# Nanobody edits at a helix and strand site on a nucleoid-associated protein

The target, a nucleoid-associated protein from Candidatus Peregrinibacteria, or possibly one domain of it: MSKSTELNLFVFKGFFDTICRMGIGKMRDMYRLQRDAKRVKKQLKSVQVEAEGKYVRVTTNAEQEVLSIDVIHQSPSHEELCNDIVDCINRCMKKAQAYAADKMKDVMGELGLGGQ

The starting binder, a nanobody (VHH) of 125 residues: QVQLVESGGGSVQAGGSLRLSCAASGSSLSDYTAGWFRQAPGKEREGVAALNSRERITYYADSVKGRFTVSLDNAKNTVYLQMNSLKPEDTALYYCAAMPPDTITLDNPADVLYWGQGTQVTVSA

Predicted starting complex, target first:
Amino acid sequence: MSKSTELNLFVFKGFFDTICRMGIGKMRDMYRLQRDAKRVKKQLKSVQVEAEGKYVRVTTNAEQEVLSIDVIHQSPSHEELCNDIVDCINRCMKKAQAYAADKMKDVMGELGLGGQ
Amino acid sequence: QVQLVESGGGSVQAGGSLRLSCAASGSSLSDYTAGWFRQAPGKEREGVAALNSRERITYYADSVKGRFTVSLDNAKNTVYLQMNSLKPEDTALYYCAAMPPDTITLDNPADVLYWGQGTQVTVSA
């Protein structure tokens, strides 16, 4: 090989290595984001939220699955009981949604992607 | 400063139940996430269950979900761990912990502000 060919190969190799490192770094950041988001999503099933009304107590997980509805006091009518159940479920859903959103913001902030 | 004192540990056969208690002094546990960690021989300390009583949010590790219940008695400033259907793999030193109130999943023991001294639970086959 001539000296000019060896120098061009050396410059090309350094440039190629730089491009590869940039691509690997972005892939590593995306992998960490996906891993951390999957971890948070799994953890949401392990977190329970509860709301208590006049007649019932409702428990959901943070993935908004209803786990139990417990009657804690006798209701005077089916209408009042059902209204209390609906209210408690909706309160749990709001709490679960707020918790999940907050934890996903933490994941985004750890990677420097959150701006809000 | 918060001081935490556990009690209720002991030996039990598989399928049995135990109730751990952790009495706090110096501050109200309702201002914290209160919970339980455990450490089996040769293993790292792991989160078991936690409760933020003001927000009514609880956490349970998958290995204990459905069998263990965490609760807080504000009047006694005491957090409890009711352990049912105990298995030999539940054998560990159990620690009471107080954490900042925005901590609920027990991923990192370094987030703990105050530890108890631990109480041994032994479950025989």

The site combined target strand residues, including Val47 to Glu50 and Glu52, with helical residues such as Arg39, Gln43, Ser46, Lys95 and Tyr99. The nanobody's CDR2 and adjoining framework ran along the strand, with backbone hydrogen bonds from binder Arg56, Thr58 and Tyr60 to target Glu50, Gln48 and Ser46, respectively. CDR3 met the helices at Arg39, Gln43 and Tyr99. Numbering is sequential along each chain and follows no antibody scheme.

Nothing was measured in the laboratory: all structures and effects on binding are computed predictions. Each variant carried one edit and was compared with the current lead, initially the starting nanobody.

## CDR3 position 105 and CDR1

T105V, in CDR3, ranked far higher than the starting design and became the current lead. Valine rested against target Gln43 as threonine had, and neighbouring binder Ile104 gained contact with target Val47. The edit exchanged a hydroxyl for a methyl group while preserving size and branching. A more nonpolar surface probably suited the carbon portion of Gln43 and the hydrophobic patch nearby.

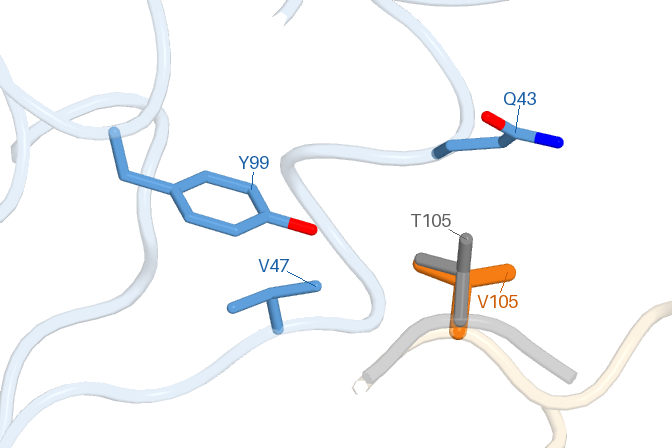
T105V beside target Gln43, Val47 and Tyr99, with the old side chain in gray, the new one in orange and target residues in blue. Here and below, any dashes link polar atoms that lie close in one sampled model; only those that persist from model to model count as bonds in the text.

S28T, in CDR1, left the ranking essentially unchanged and was not retained. Neither serine nor threonine made lasting contact with the target, so the added methyl group apparently had nothing to engage.

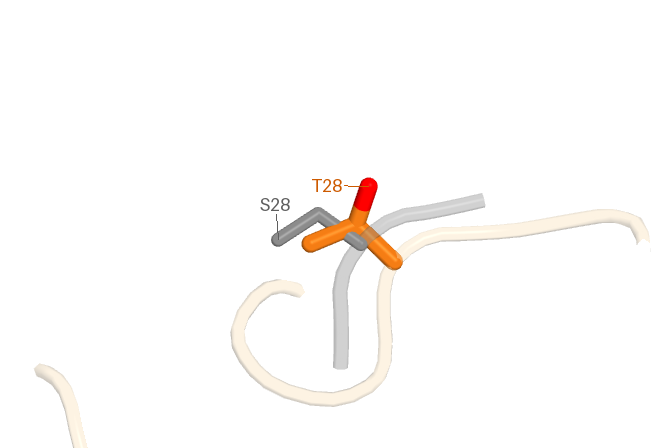
S28T, with no target residue near enough to be drawn.

## CDR2 along the target strand

R56S ranked lower than the current lead. In CDR2, Arg56 had lain against target Glu50 and formed salt bridges with Glu50 and Glu52, despite sitting near the like charge of target Arg57. Serine preserved the backbone hydrogen bond and the packing at Glu50 but could not pair with the acidic groups. Their attraction to arginine seems to have outweighed any repulsion from Arg57.

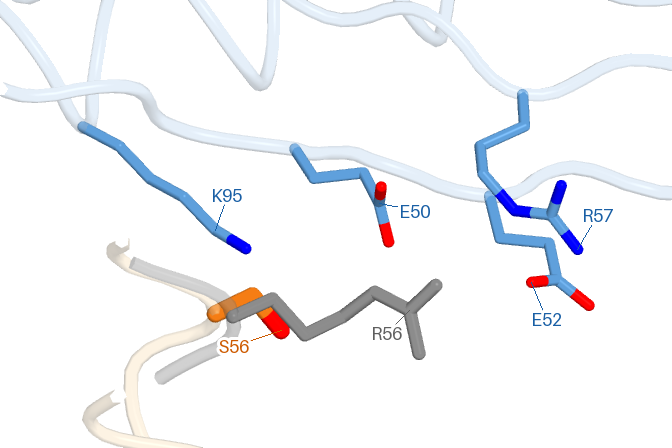
R56S with target Glu50, Glu52, Arg57 and Lys95.

With Y59H, also in CDR2, the design ranked far lower. Binder Tyr59 had packed against target Ser46, whereas the histidine variant could not be placed reliably on the target. A smaller, more polar ring may have covered this surface poorly, although there were no dependable new contacts to confirm this.

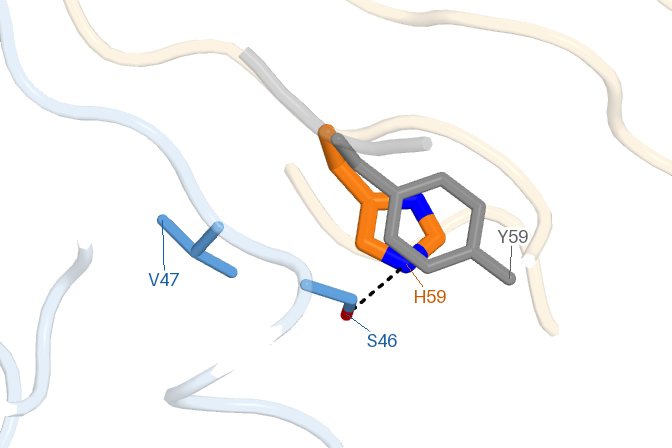
Y59H next to target Ser46 and Val47.

R56A also ranked far below the current lead. Alanine kept only the backbone hydrogen bond to target Glu50, giving up both the salt bridges and the packing. That packing had survived with serine, which may account for the steeper fall here. Backbone pairing alone appeared insufficient at this position.

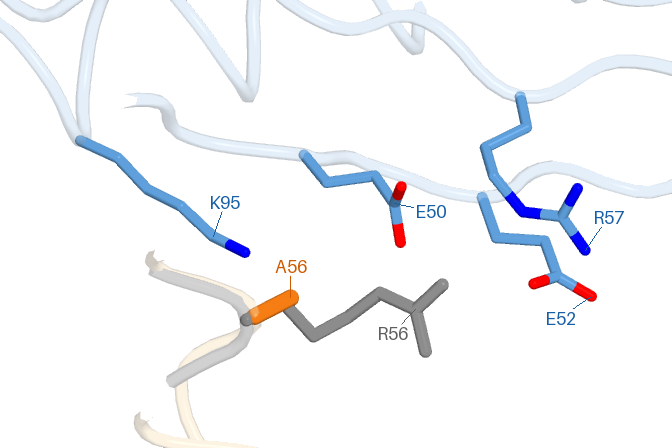
R56A shown against target Glu50, Glu52, Arg57 and Lys95.

R56K produced a far lower ranking as well. Lysine preserved the positive charge, yet no trustworthy binding arrangement emerged, so charge alone did not reproduce arginine's role. Arginine's flat guanidinium group reaches farther and donates hydrogen bonds in several directions, which may have let it span target Glu50 and Glu52.

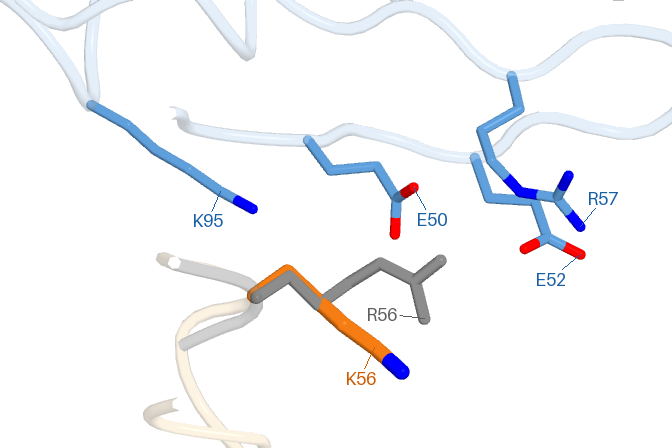
R56K near target Glu50, Glu52, Arg57 and Lys95.

## CDR3 around target Gln43

V105L ranked far lower than the current lead. Leucine retained valine's contact with target Gln43 and also reached Val47, but binder Asp107 lost its hydrogen bond to Gln43. The larger side chain may have shifted the loop against the helix, so that extra hydrophobic contact came at the expense of the neighbouring polar interaction.

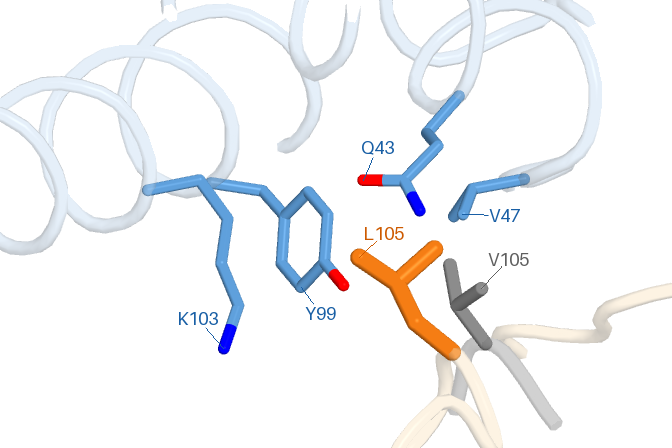
V105L among target Gln43, Val47, Tyr99 and Lys103.

D107Y likewise placed the design far lower. Binder Asp107 had hydrogen-bonded to target Gln43 in the current lead, and in the starting complex it had also formed a salt bridge with target Arg39. The tyrosine variant had no convincing position on the target. A bulky, neutral ring was plausibly a poor substitute for a short carboxylate facing an amide and a positive charge.

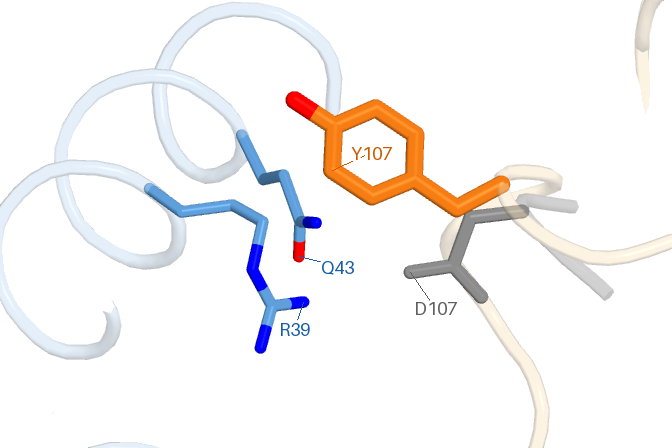
D107Y with target Arg39 and Gln43.

## CDR2 near target Val49 and Lys95

The ranking fell sharply with I57P. Binder Ile57 had packed against target Val49, between the residues at 56 and 58 that paired with the target backbone. With proline, the complex was too uncertain to assign contacts. Proline restricts backbone geometry and lacks an amide hydrogen, so it may have distorted the paired segment as well as removing isoleucine's hydrophobic surface.

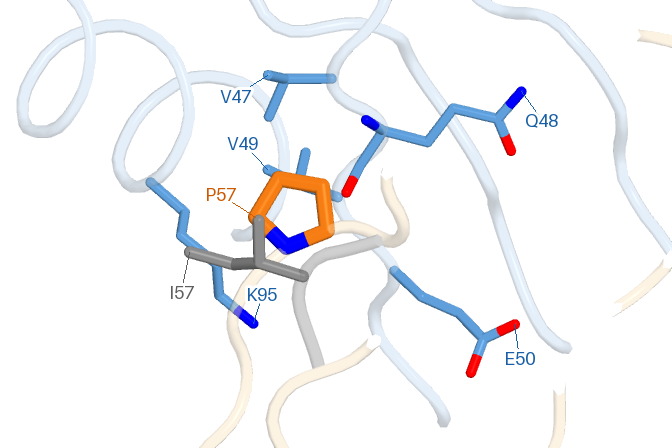
I57P, laid onto the earlier design's pose, with target Val47, Gln48, Val49, Glu50 and Lys95.

E55P, too, ranked far lower. Binder Glu55 had hydrogen-bonded to target Lys95 through its backbone, and the proline variant gave no dependable docking arrangement. Because the original contact came from the main chain, a change in loop shape was a plausible cause.

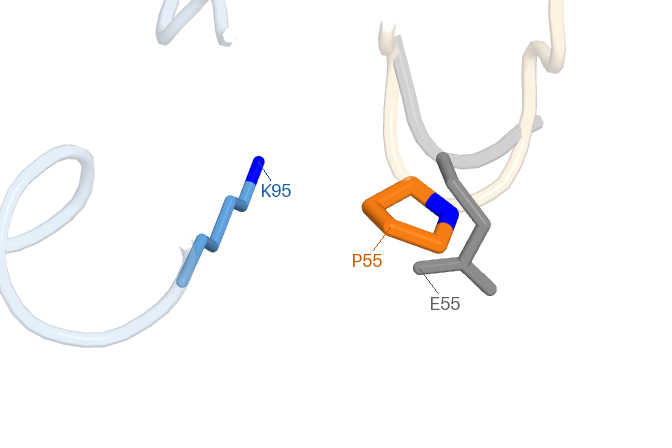
E55P beside target Lys95.

I57Y came out far below the current lead. Isoleucine's contact with target Val49 gave way to a complex that could not be modelled with confidence. Tyrosine leaves the backbone freer than proline does, but its large ring may not have fitted. Together, the substitutions suggested that position 57 needed a compact aliphatic side chain compatible with an extended backbone.

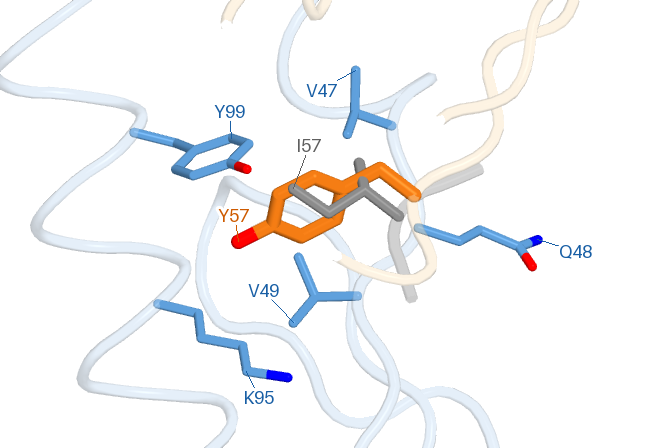
I57Y among target Val47, Gln48, Val49, Lys95 and Tyr99.

## Loop residues facing the helices and the acidic patch

V105M ranked lower, though by less than the leucine variant had. Methionine extended beyond target Gln43 to Leu44, Val47 and Tyr99. Meanwhile, binder Ile104 lost contact with Val47, and binder Asp107 lost its hydrogen bond to Gln43. Both larger residues at 105 thus appeared to disturb their neighbours, and methionine's flexibility may have softened the penalty.

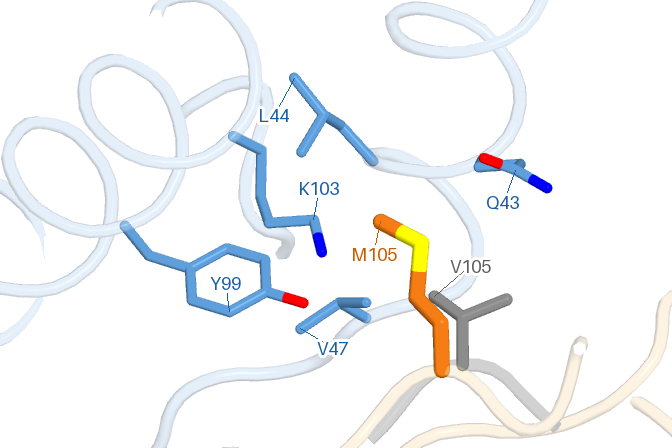
V105M surrounded by target Gln43, Leu44, Val47, Tyr99 and Lys103.

Back in CDR2, R56N ranked far lower. Asparagine is polar but short and neutral, and could not replace arginine's salt bridges to target Glu50 and Glu52; the variant's placement was unreliable. Every replacement at 56 had ranked below arginine, consistent with a need for both its reach and its charged group. The contacts did not explain why serine fared better than asparagine or lysine.

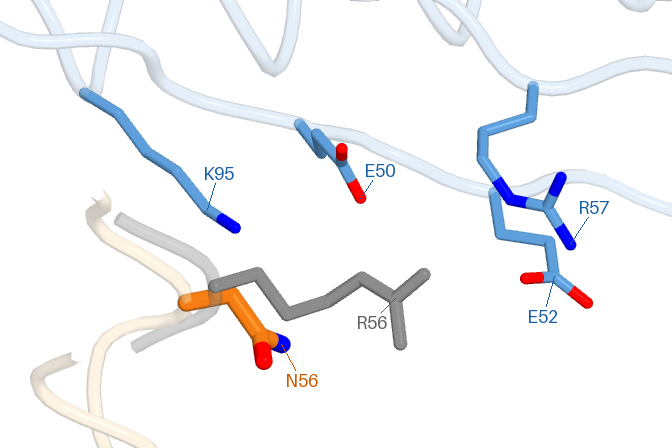
R56N with target Glu50, Glu52, Arg57 and Lys95.

D102W, in CDR3, sent the ranking far lower. Binder Asp102 had only grazed target Lys103, yet the tryptophan variant yielded no credible bound arrangement. So slight a contact did not explain the size of the drop. Aspartate may have helped to shape the loop, or tryptophan's bulk may have disrupted it.

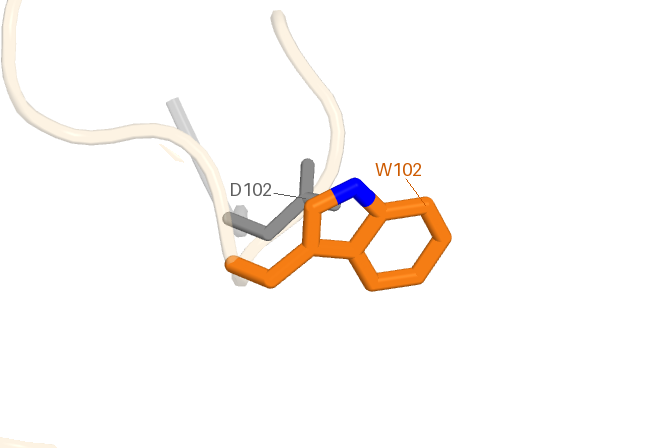
D102W, with no target residue within drawing range.

## The strand pairing and its surroundings

T58S, in CDR2, ranked higher and became the current lead, which now carried T105V/T58S. Serine made the same backbone hydrogen bond to target Gln48 as threonine, so the contacts did not account for the improvement. Removing a methyl group may have allowed the paired strands to settle more comfortably.

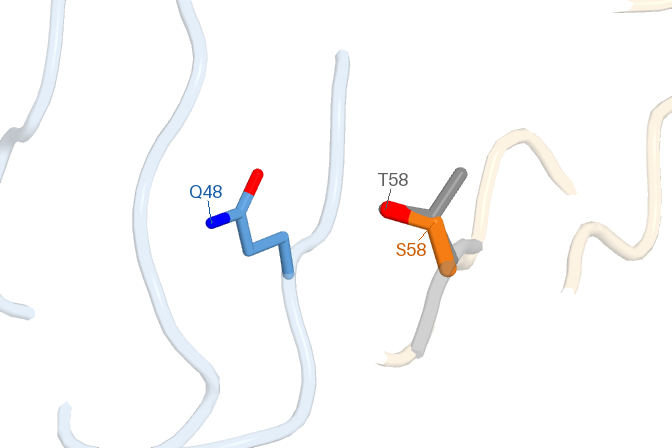
T58S opposite target Gln48.

E55I ranked about level with the new lead and was not carried forward. Isoleucine maintained the backbone hydrogen bond to target Lys95. Exchanging an acidic side chain for a hydrophobic one therefore mattered little, in contrast to the earlier proline. Position 55 seemed to depend mainly on its backbone conformation.

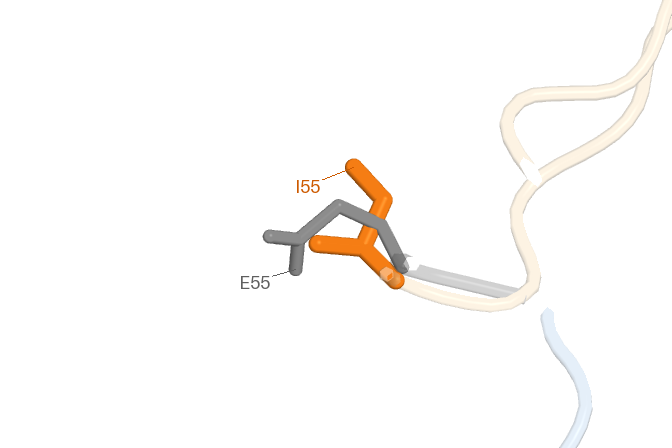
E55I, with no target residue close enough to appear.

I104T, in CDR3, lowered the ranking. Isoleucine had packed against target Val47, whereas threonine lay against target Tyr99 and hydrogen-bonded to it. Elsewhere, binder Asp62 lost its hydrogen bond to target Ser46, and binder Asp107 lost its bond to Gln43. The new polar contact apparently did not compensate for these losses and the missing hydrophobic contact with Val47.

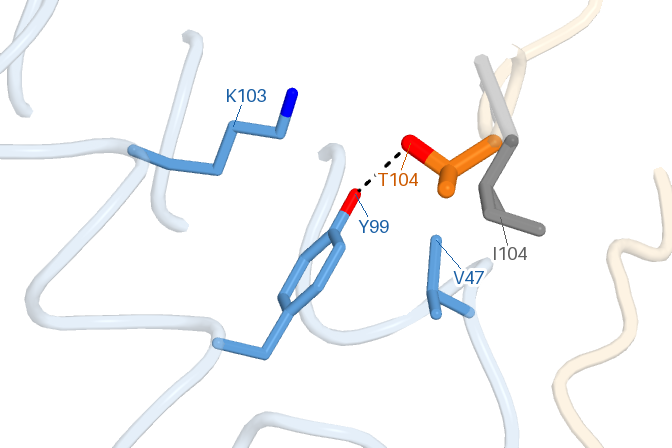
I104T with target Val47, Tyr99 and Lys103.

Y59F made no appreciable difference to the ranking, and the current lead kept its tyrosine. Phenylalanine packed against target Ser46 in the same way, although binder Asp62 no longer hydrogen-bonded to that serine. Both the tyrosine hydroxyl and the Asp62 bond therefore looked dispensable here. Taken with the histidine variant, this pointed to the largely nonpolar six-membered ring as the useful feature.

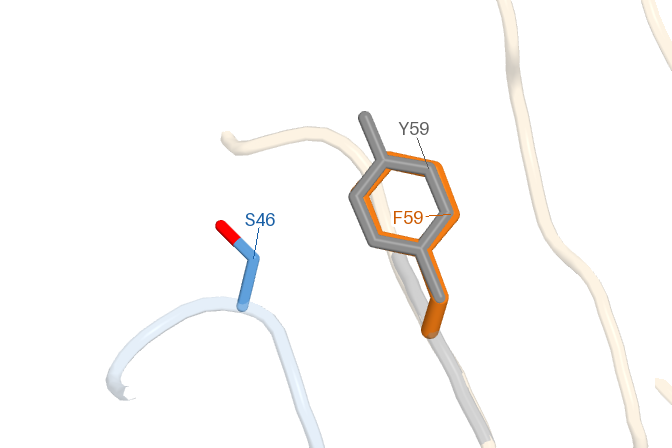
Y59F against target Ser46.

## The resulting complex

The best design overall was T105V/T58S, which ranked far higher than the starting nanobody and had a moderately confident predicted interface.

Its sequence: QVQLVESGGGSVQAGGSLRLSCAASGSSLSDYTAGWFRQAPGKEREGVAALNSRERISYYADSVKGRFTVSLDNAKNTVYLQMNSLKPEDTALYYCAAMPPDTIVLDNPADVLYWGQGTQVTVSA

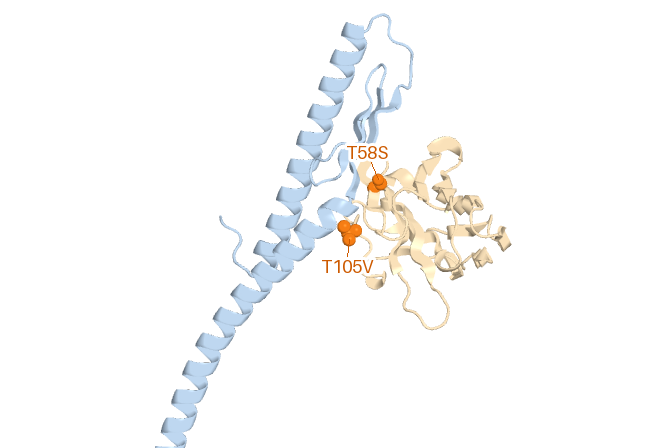
The whole final complex, with the target in pale blue, the binder in pale orange and the side chains that differ from the start as orange spheres.

## What this target wants from a binder

The predictions favored a binder that pairs its backbone with the target through positions 56, 58 and 60, and that presents arginine at 56 to target Glu50 and Glu52. Even lysine did not substitute. Along the same segment, they favored isoleucine at 57 against target Val49, serine over threonine at 58, and tyrosine or phenylalanine at 59 against target Ser46. Position 55 accepted glutamate or isoleucine. Framework residues Tyr60, Asp62 and Lys65 also contacted target Lys45, Ser46 or Gln48, but were not varied.

In CDR3, the predictions favored closely fitted hydrophobic side chains beside a short acidic one: isoleucine at 104 against target Val47, valine at 105 against target Gln43, and aspartate at 107 facing target Gln43 and Arg39.

They disfavored proline at 55 or 57, histidine at 59, threonine at 104 and the bulky aromatic residues tried at 57, 102 and 107. They also disfavored enlarging position 105, where leucine and methionine touched more of the target than valine but ranked lower. At this site, predicted binding appeared to depend more on a side chain's fit with its neighbours than on how much of the target it reached.